The target is a bacterial DUF448 domain-containing protein.

Target sequence: MLATAAKPLKKRSTGPLRTCLACHAKKAKNDLCRFAVTREGVLVLDKAYRLDGRGAYACLDSACIQRLLRNTKKLHKAFRRQNLKVSEDLHAIFRSGE

Starting nanobody, numbered sequentially: QVQLVESGGGLVQAGDSLRLSCAASGRTFSLYNIGWFRQALGKEREFVAVIRLYNGVTYYTDSVKGRFTISRDNAKNTVYLQMNSLKPEDTAVYYCARSRRILSSSEFSESQYAYWGQGTQVTVSS

Structure prediction before any mutation:
């Protein structure tokens, strides 16, 4: 006889919702990654949620993140900056197969 | 190539503490999830705890909450499982595992993990 199904785990956090800019899903911040822009206009991953200013959010998923990083219109609009830079190093972090 | 090496298991008495270590290799370690699973004799392997290395968020199975603490040292590519107030029911082989995908939020099922350590035995006598 095969083992019975385990009980599903219950997630603990229900904090404020944010919208993934790639797929538009609404999720708690713990289920999203946050991007911020430095003074120099460089988009960076804000791992600790510590950077000041506007944030852009995407699902914790490489496909959503790569779609956002490639969508310069959305990034410019979200950060209200036309001189925003997305480095190749940032793209490389989220490529499929990592 | 990713390698995970557990250490810190052993034989202890009920009420004792142990700290397990999971040393990992590989680039971009801090974007993955590291989970601890355990398998008691005659049972299926079960989820114990996970840390999302990206943001430090942790989850625990109900039977270990308040007793076990998962933590990280990203500089050493190491994750720890501090196990306090151990019970005989905690007796198992403990495995650490790294998630298949970067920044995955589906971390409670072992099918979401691609790389596994060899396991370390924890035995808690009454």
């Amino acid at each position: 006889m095969l083992a019975t199904a385990a009980k599903p785990l219950k997630k603990r956090s229900t904090g404020p919702l944010r919208t993934c800019l790639a797929c538009h899903a609404k999720k708690a911040k713990n289920d999203l990654c946050r991007f911020a822009v430095t003074r120099e206009g460089v988009l960076v991953l804000d791992k600790a949620y510590r950077l000041d200013g506007r944030g852009a959010y995407a699902c914790l998923d490489s496909a959503c993140i790569q779609r956002l990083l490639r969508n310069t219109k959305k990034l410019h609009k979200a950060f209200r900056r036309q001189n925003l830079k997305v480095s190749e190093d940032l793209h490389a972090i989220f490529r499929s197969g990592e | 190539q990713v390698q995970l090496v557990e250490s810190g298991g052993g034989l202890v008495q009920a009420g004792d503490s142990l700290r397990l270590s999971c040393a990992a290799s590989g680039r971009t370690f801090s974007l993955y999830n590291i989970g601890w699973f355990r398998q008691a004799l005659g049972k299926e392997r079960e989820f114990v705890a996970v840390i999302r290395l990206y943001n430090g968020v942790t989850y625990y199975t109900d039977s270990v909450k308040g007793r076990f603490t998962i933590s990280r040292d990203n500089a050493k590519n190491t994750v720890y499982l501090q196990m306090n107030s151990l019970k005989p029911e905690d007796t198992a082989v403990y495995y650490c595992a790294r998630s298949r995908r970067i920044l995955s939020s589906s971390e409670f099922s072992e099918s979401q993990y691609a790389y596994w350590g060899q396991g370390t035995q924890v035995t808690v006598s009454s």

All structures and binding effects here are computed, not measured.

The first variant is L31F/Y59V/L103R. In the starting binder, L31 rests on target I93, Y59 on target K11, and L103 against the target's L60, I65 and F94. Predicted affinity falls, and the complex cannot be modelled reliably. A plausible cost is putting charged arginine among hydrophobic side chains, though any of the three mutations could contribute.

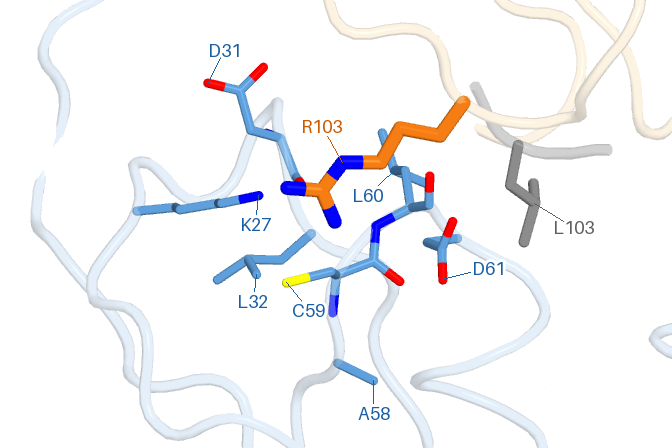
L103R overlaid on the starting pose near target D31, L32 and L60, with the old side chain gray, the new one orange and target residues blue. Here and below, any dashes link polar atoms that lie close in one sampled model; the text goes by what most predictions agree on, which may be fewer bonds.

R52W/I102V/F108I changes an arginine that forms a salt bridge with target D31 and a hydrogen bond to the target's N30 backbone. Binder I102 touches target I93, and F108 covers target L9 and K11. The modelled interaction gets weaker, with no dependable pose. Tryptophan cannot supply the salt bridge, which may matter.

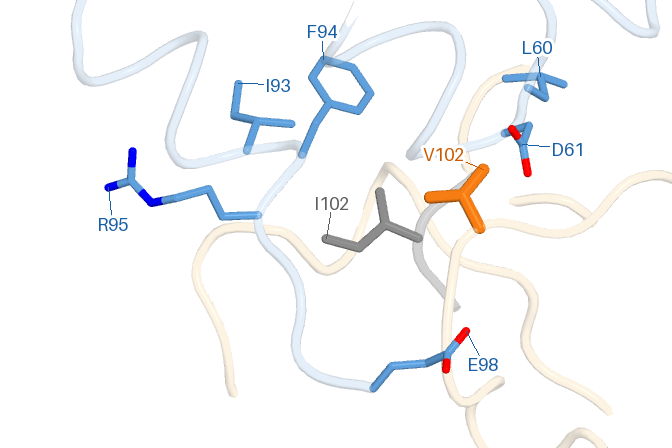
I102V near target I93 and F94.

In L31Y/N55I/R100Y, the binder's L31 starts against target I93, N55 grazes target N30, and R100 has no steady partner. Predicted affinity drops. The binder's placement becomes uncertain, and the old contacts do not explain why.

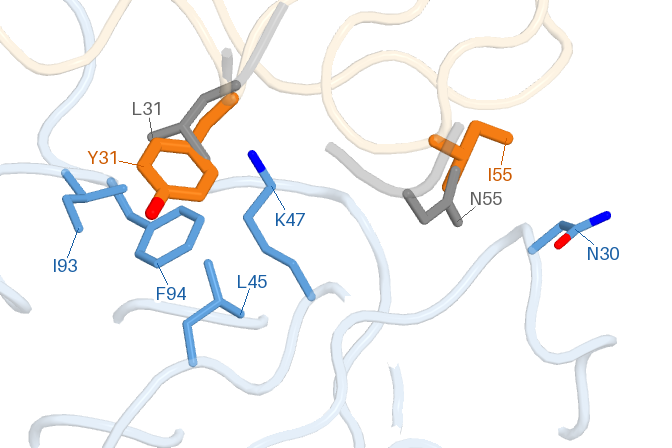
L31Y and N55I with target N30, L45, K47 and I93.

L31I/Y32F/Y54W alters the leucine on target I93, a tyrosine brushing target E98, and a tyrosine lying across target C33, L45, K47 and L60. The result is weaker modelled binding and no trustworthy pose. Tryptophan may be too bulky for that site.

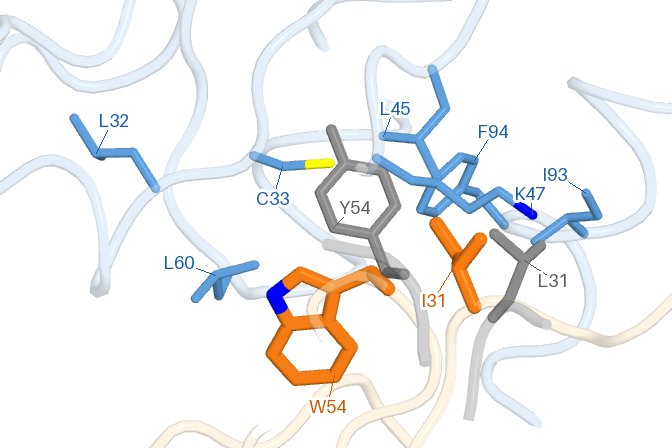
Y54W and L31I among target C33, L45, L60 and I93.

Y54T/S105T replaces that same well-contacted Y54 in CDR2, along with a CDR3 serine touching target L60. Predicted affinity rises, and this variant becomes the baseline. The pose shifts, leaving T54 only skimming target K47 and L60. T105 keeps the L60 contact and gains a backbone hydrogen bond to target K11, while binder S30 and L31 now reach target D89. Removing the ring may let the loops settle better, but the two mutations cannot be judged separately.

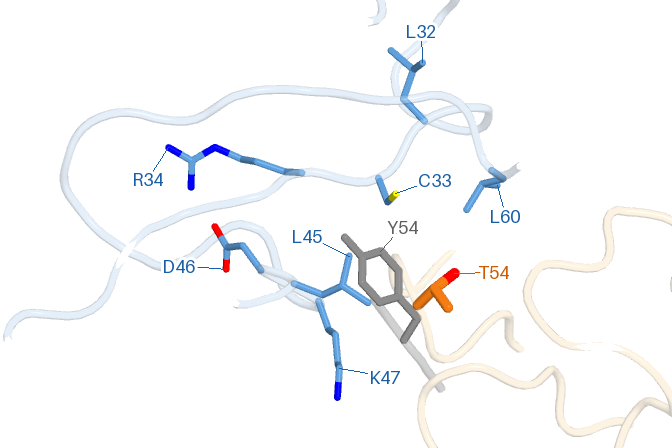
Y54T beside target C33, L45, K47 and L60.

On the new baseline, L31V/L53S shrinks two leucines, the first touching target D89 and I93, the second just reaching target K47. The modelled interaction gets much weaker, and no clear pose emerges. Lost hydrophobic surface is one possible reason.

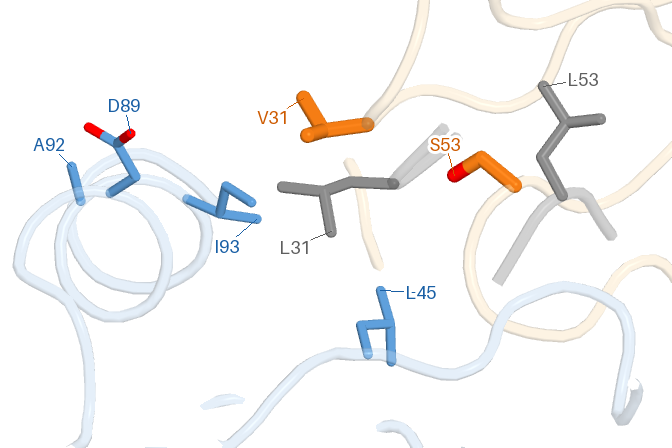
L31V and L53S with target L45, D89 and I93.

Next comes I34M/N55G/S104T. Binder I34 and S104 lack steady contacts, but N55 now hydrogen-bonds to the target backbone at N30 and L32. Predicted affinity falls sharply, leaving the docking uncertain. Glycine has no side chain to make those bonds, so it is the likeliest suspect.

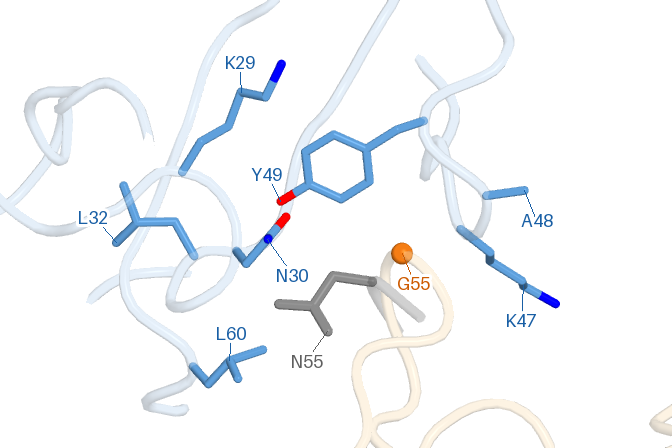
N55G near target N30 and L32.

T28F/L103F introduces two rings. Binder T28 only grazes target D89 and A92, while L103 sits among target L60, S62, I65 and I93. Modelled binding weakens greatly. With no reliable structure, the contacts offer no explanation.

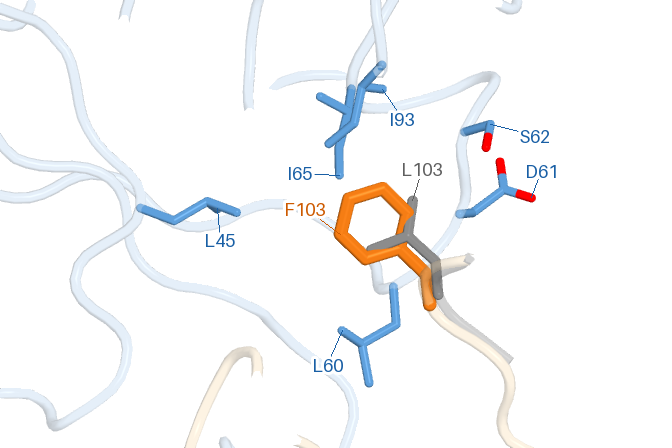
L103F overlaid on the baseline pose, among target L60, S62, I65 and I93.

T28F/L31Y/I102V again replaces the lightly engaged T28, this time with L31, which touches target D89 and I93, and I102, which also touches I93. Predicted affinity falls. In a shifted pose, F28 lies on target D89, A92 and I93, Y31 reaches target L45, K47 and I93, and V102 meets target I93 and F94. However, binder S30 loses its hydrogen bond to target D89, binder F47 leaves target L9, and binder L103 leaves target S62. Those losses may outweigh the new packing.

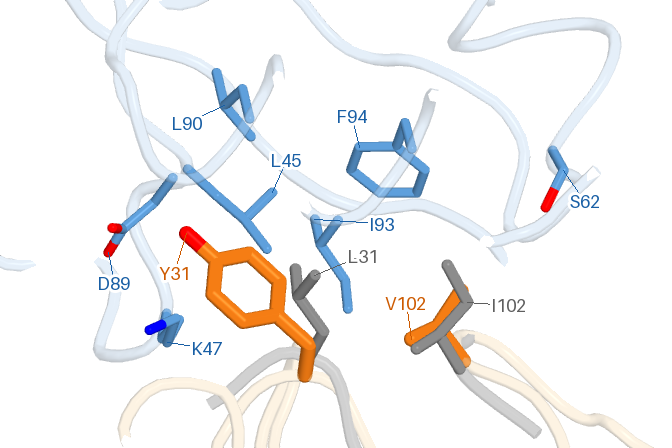
L31Y and I102V near target L45, K47, I93 and F94.

S30N/T54N swaps two small hydroxyl residues for amides. The baseline's S30 hydrogen-bonds to target K47 and D89, and T54 lightly touches target K47 and L60. The modelled interaction is far weaker, and its geometry is unresolved. Asparagine can hydrogen-bond too, but its longer reach may not suit the spacing.

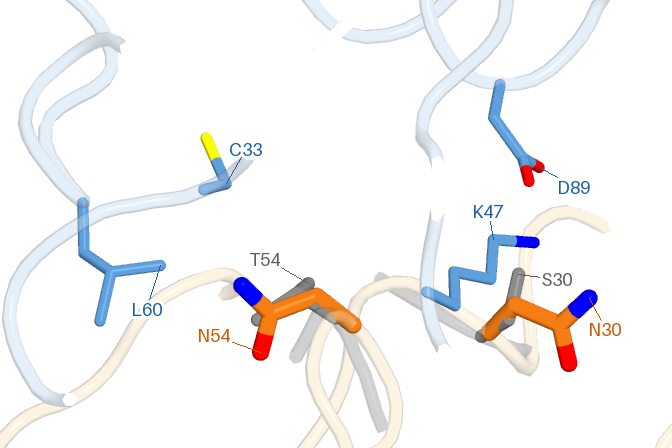
S30N and T54N overlaid on the baseline pose, near target K47, L60 and D89.

In T28N/S106I/F108M, two of the binder positions are peripheral: T28 near target D89 and A92, and S106 near target K11. F108 rests on target L9 and K11. Predicted affinity drops steeply, without a credible pose. Flexible methionine may cover those side chains less well than a flat ring.

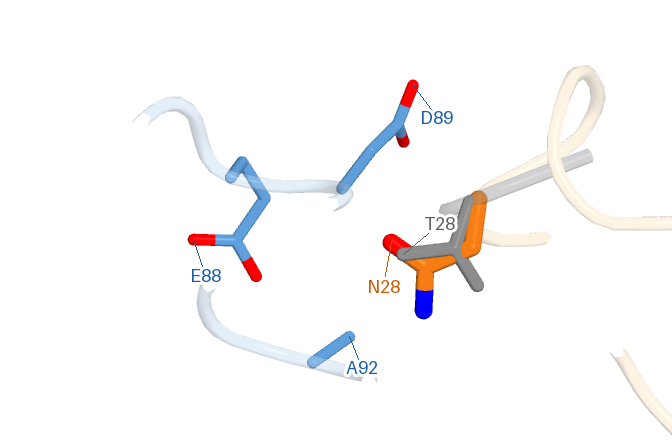
T28N overlaid on the baseline pose, beside target E88, D89 and A92.

T28E/N55F changes the threonine near target D89 and the asparagine bonded to the target's N30 and L32 backbone. Modelled binding becomes much weaker, and the binder finds no definite position. Glutamate could repel D89, and phenylalanine cannot replace the hydrogen bonds.

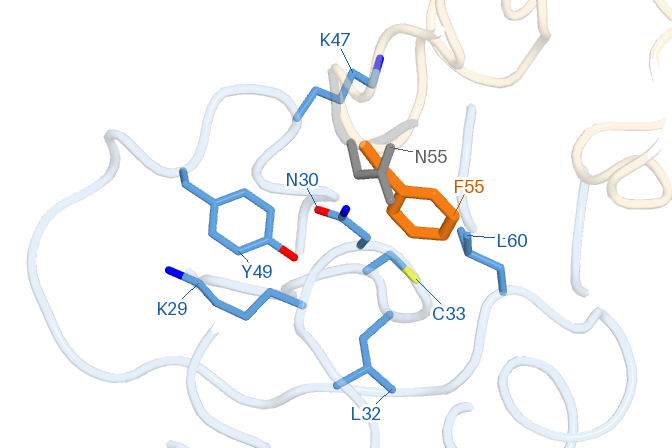
N55F overlaid on the baseline pose, near target N30, L32 and Y49.

S30E/N55K/S106D puts charges in place of binder S30, bonded to target K47 and D89, N55, bonded to the target backbone, and S106, at the edge of target K11. A large fall in predicted affinity follows, and the pose is uncertain. Nearby lysines might seem to invite acids, but these long side chains at 30 and 55 probably disrupt close hydrogen bonds.

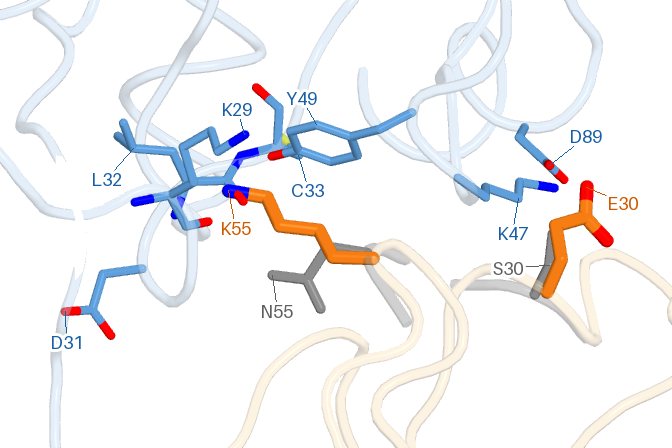
N55K and S30E overlaid on the baseline pose, with target L32, K47 and D89.

L53F/Y59Q/L103I involves a leucine skimming target K47, the tyrosine on target K11, and the leucine among target L60, S62, I65 and I93. The modelled interaction weakens sharply, with no settled pose. Losing the ring at 59 or branching closer to the backbone at 103 could each spoil packing.

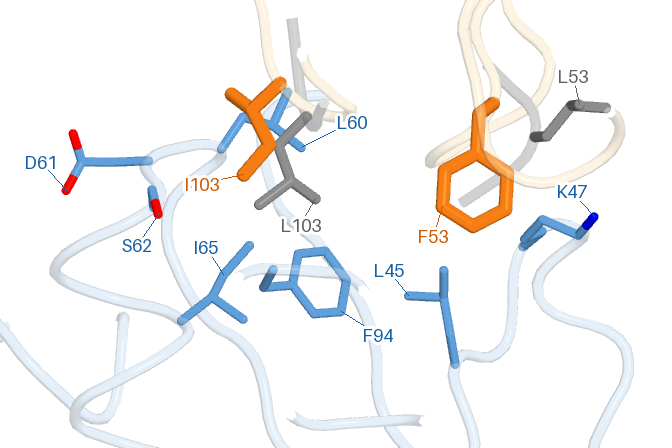
L103I and L53F near target K47, L60 and I65.

L31F/I102V/F108N replaces both binder L31 and I102, which share target I93, plus the ring on target L9 and K11. Predicted affinity falls. The pose moves, and F31 spreads across target L45, K47, D89, L90, I93 and F94, while V102 touches I93 and F94. N108 keeps only target L9, and two hydrogen bonds vanish: binder S30 to target D89, and binder T105 to target K11. A ring evidently fits at 31, but perhaps cannot make up for the looser hold on K11.

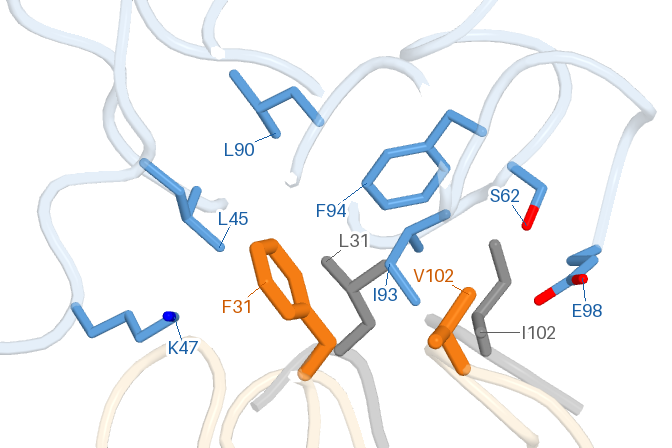
L31F and I102V among target L45, L90, I93 and F94.

L31R/R52M/N55L alters the binder's contact with target D89 and I93, its salt bridge to target D31, and its hydrogen bonds to the target's N30 and L32 backbone. Modelled binding is far weaker, and no pose is convincing. The variant strips polar groups from a polar site and brings charge toward a hydrophobic one, both likely costs.

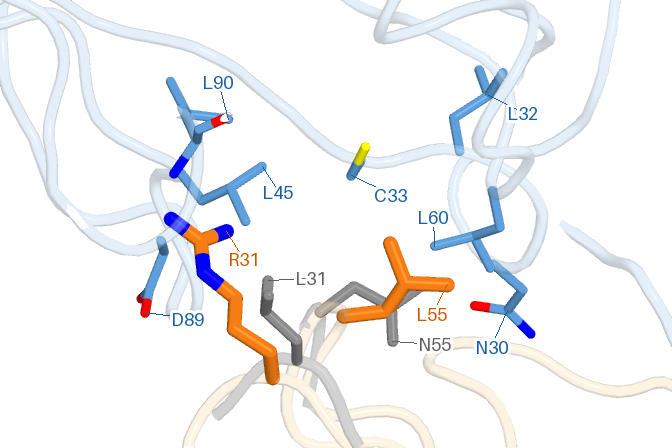
N55L and L31R overlaid on the baseline pose, with target N30, L32, L45 and D89.

R52I/L103I places isoleucine at the arginine paired with target D31 and at the leucine beside target L60 and I65. Predicted affinity falls a long way, and the structure is unreliable. Every replacement of R52 has removed its salt bridge and accompanied a decline, though always alongside other mutations.

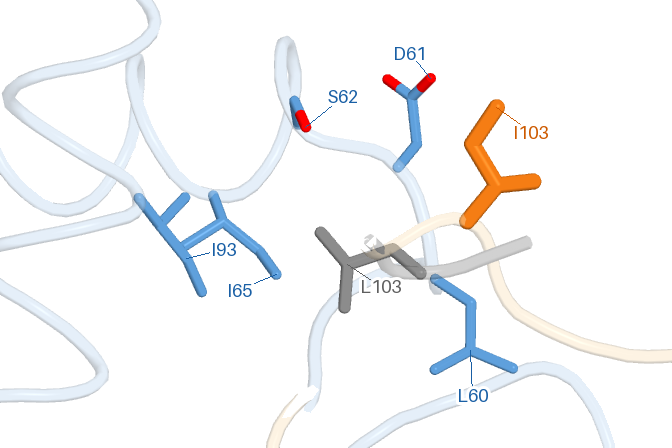
L103I overlaid on the baseline pose, near target L60, I65 and I93.

T28F/L31Y/L103F combines mutations seen earlier. Baseline T28 grazes target D89 and A92, L31 touches target D89 and I93, and L103 contacts target L60, S62, I65 and I93. The modelled interaction gets much stronger, making this the new baseline. F28 rests on target A92 and I93, Y31 on target L45, K47, L90 and I93, and F103 on target C33, L45, L60, I65 and F94. Binder Y32 gains a hydrogen bond to target E98 and T54 meets target L45, although S30 loses its bond to target D89.

The rings appear to fill one hydrophobic surface together. T28F/L103F fared badly, so adding L31Y makes the difference in this setting. Yet T28F/L31Y also lost ground when joined by I102V instead, suggesting that each ring's value depends on its neighbours.

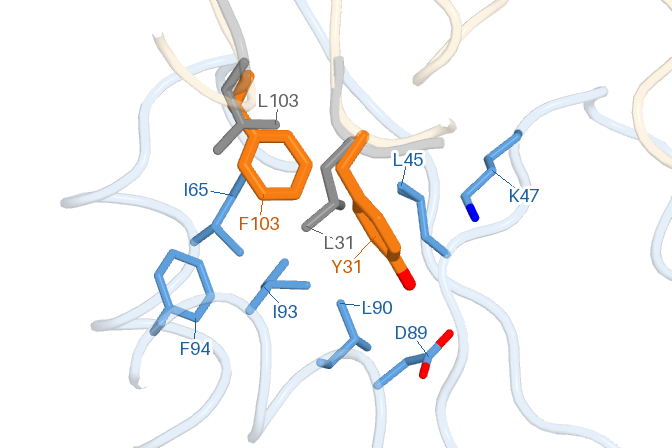
L103F and L31Y among target L45, I65, L90, I93 and F94.

The best design overall carries T28F/L31Y/Y54T/L103F/S105T, with a confidently modelled interface and far higher predicted affinity than the start.

Final sequence: QVQLVESGGGLVQAGDSLRLSCAASGRFFSYYNIGWFRQALGKEREFVAVIRLTNGVTYYTDSVKGRFTISRDNAKNTVYLQMNSLKPEDTAVYYCARSRRIFSTSEFSESQYAYWGQGTQVTVSS

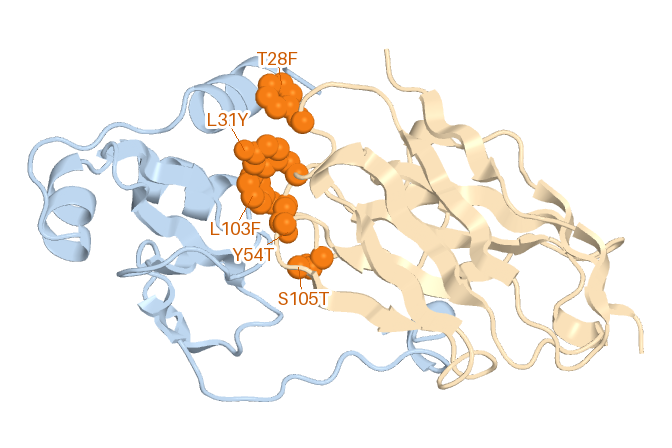
The final complex, with the target pale blue, the binder pale orange and the mutated side chains as orange spheres.

For this target, the predictions favor aromatic side chains at binder positions 28, 31 and 103 together, supported by I102. They cover the hydrophobic surface formed by the target's strand residues C33 and L45, loop residue L60, and helical I65, L90, A92, I93 and F94. Beside them, the favored design has small threonines at 54 and 105.

Around that core, the models prefer matched polar partners: binder R52 for target D31, N55 for the target's N30 and L32 backbone, and S30 for target K47. Binder R27, R98 and E107 add salt bridges to target D89, E98 and K11, respectively, while the binder's F47, Y59 and F108 rings cover target L9 and K11.

The predictions argue against putting charge at binder 31 or 103, replacing R52 or N55, lengthening S30, or giving up the rings at 59 and 108. These cautions come from combined mutations, so each is tentative, and a mutation that disappoints in one combination may still help in another.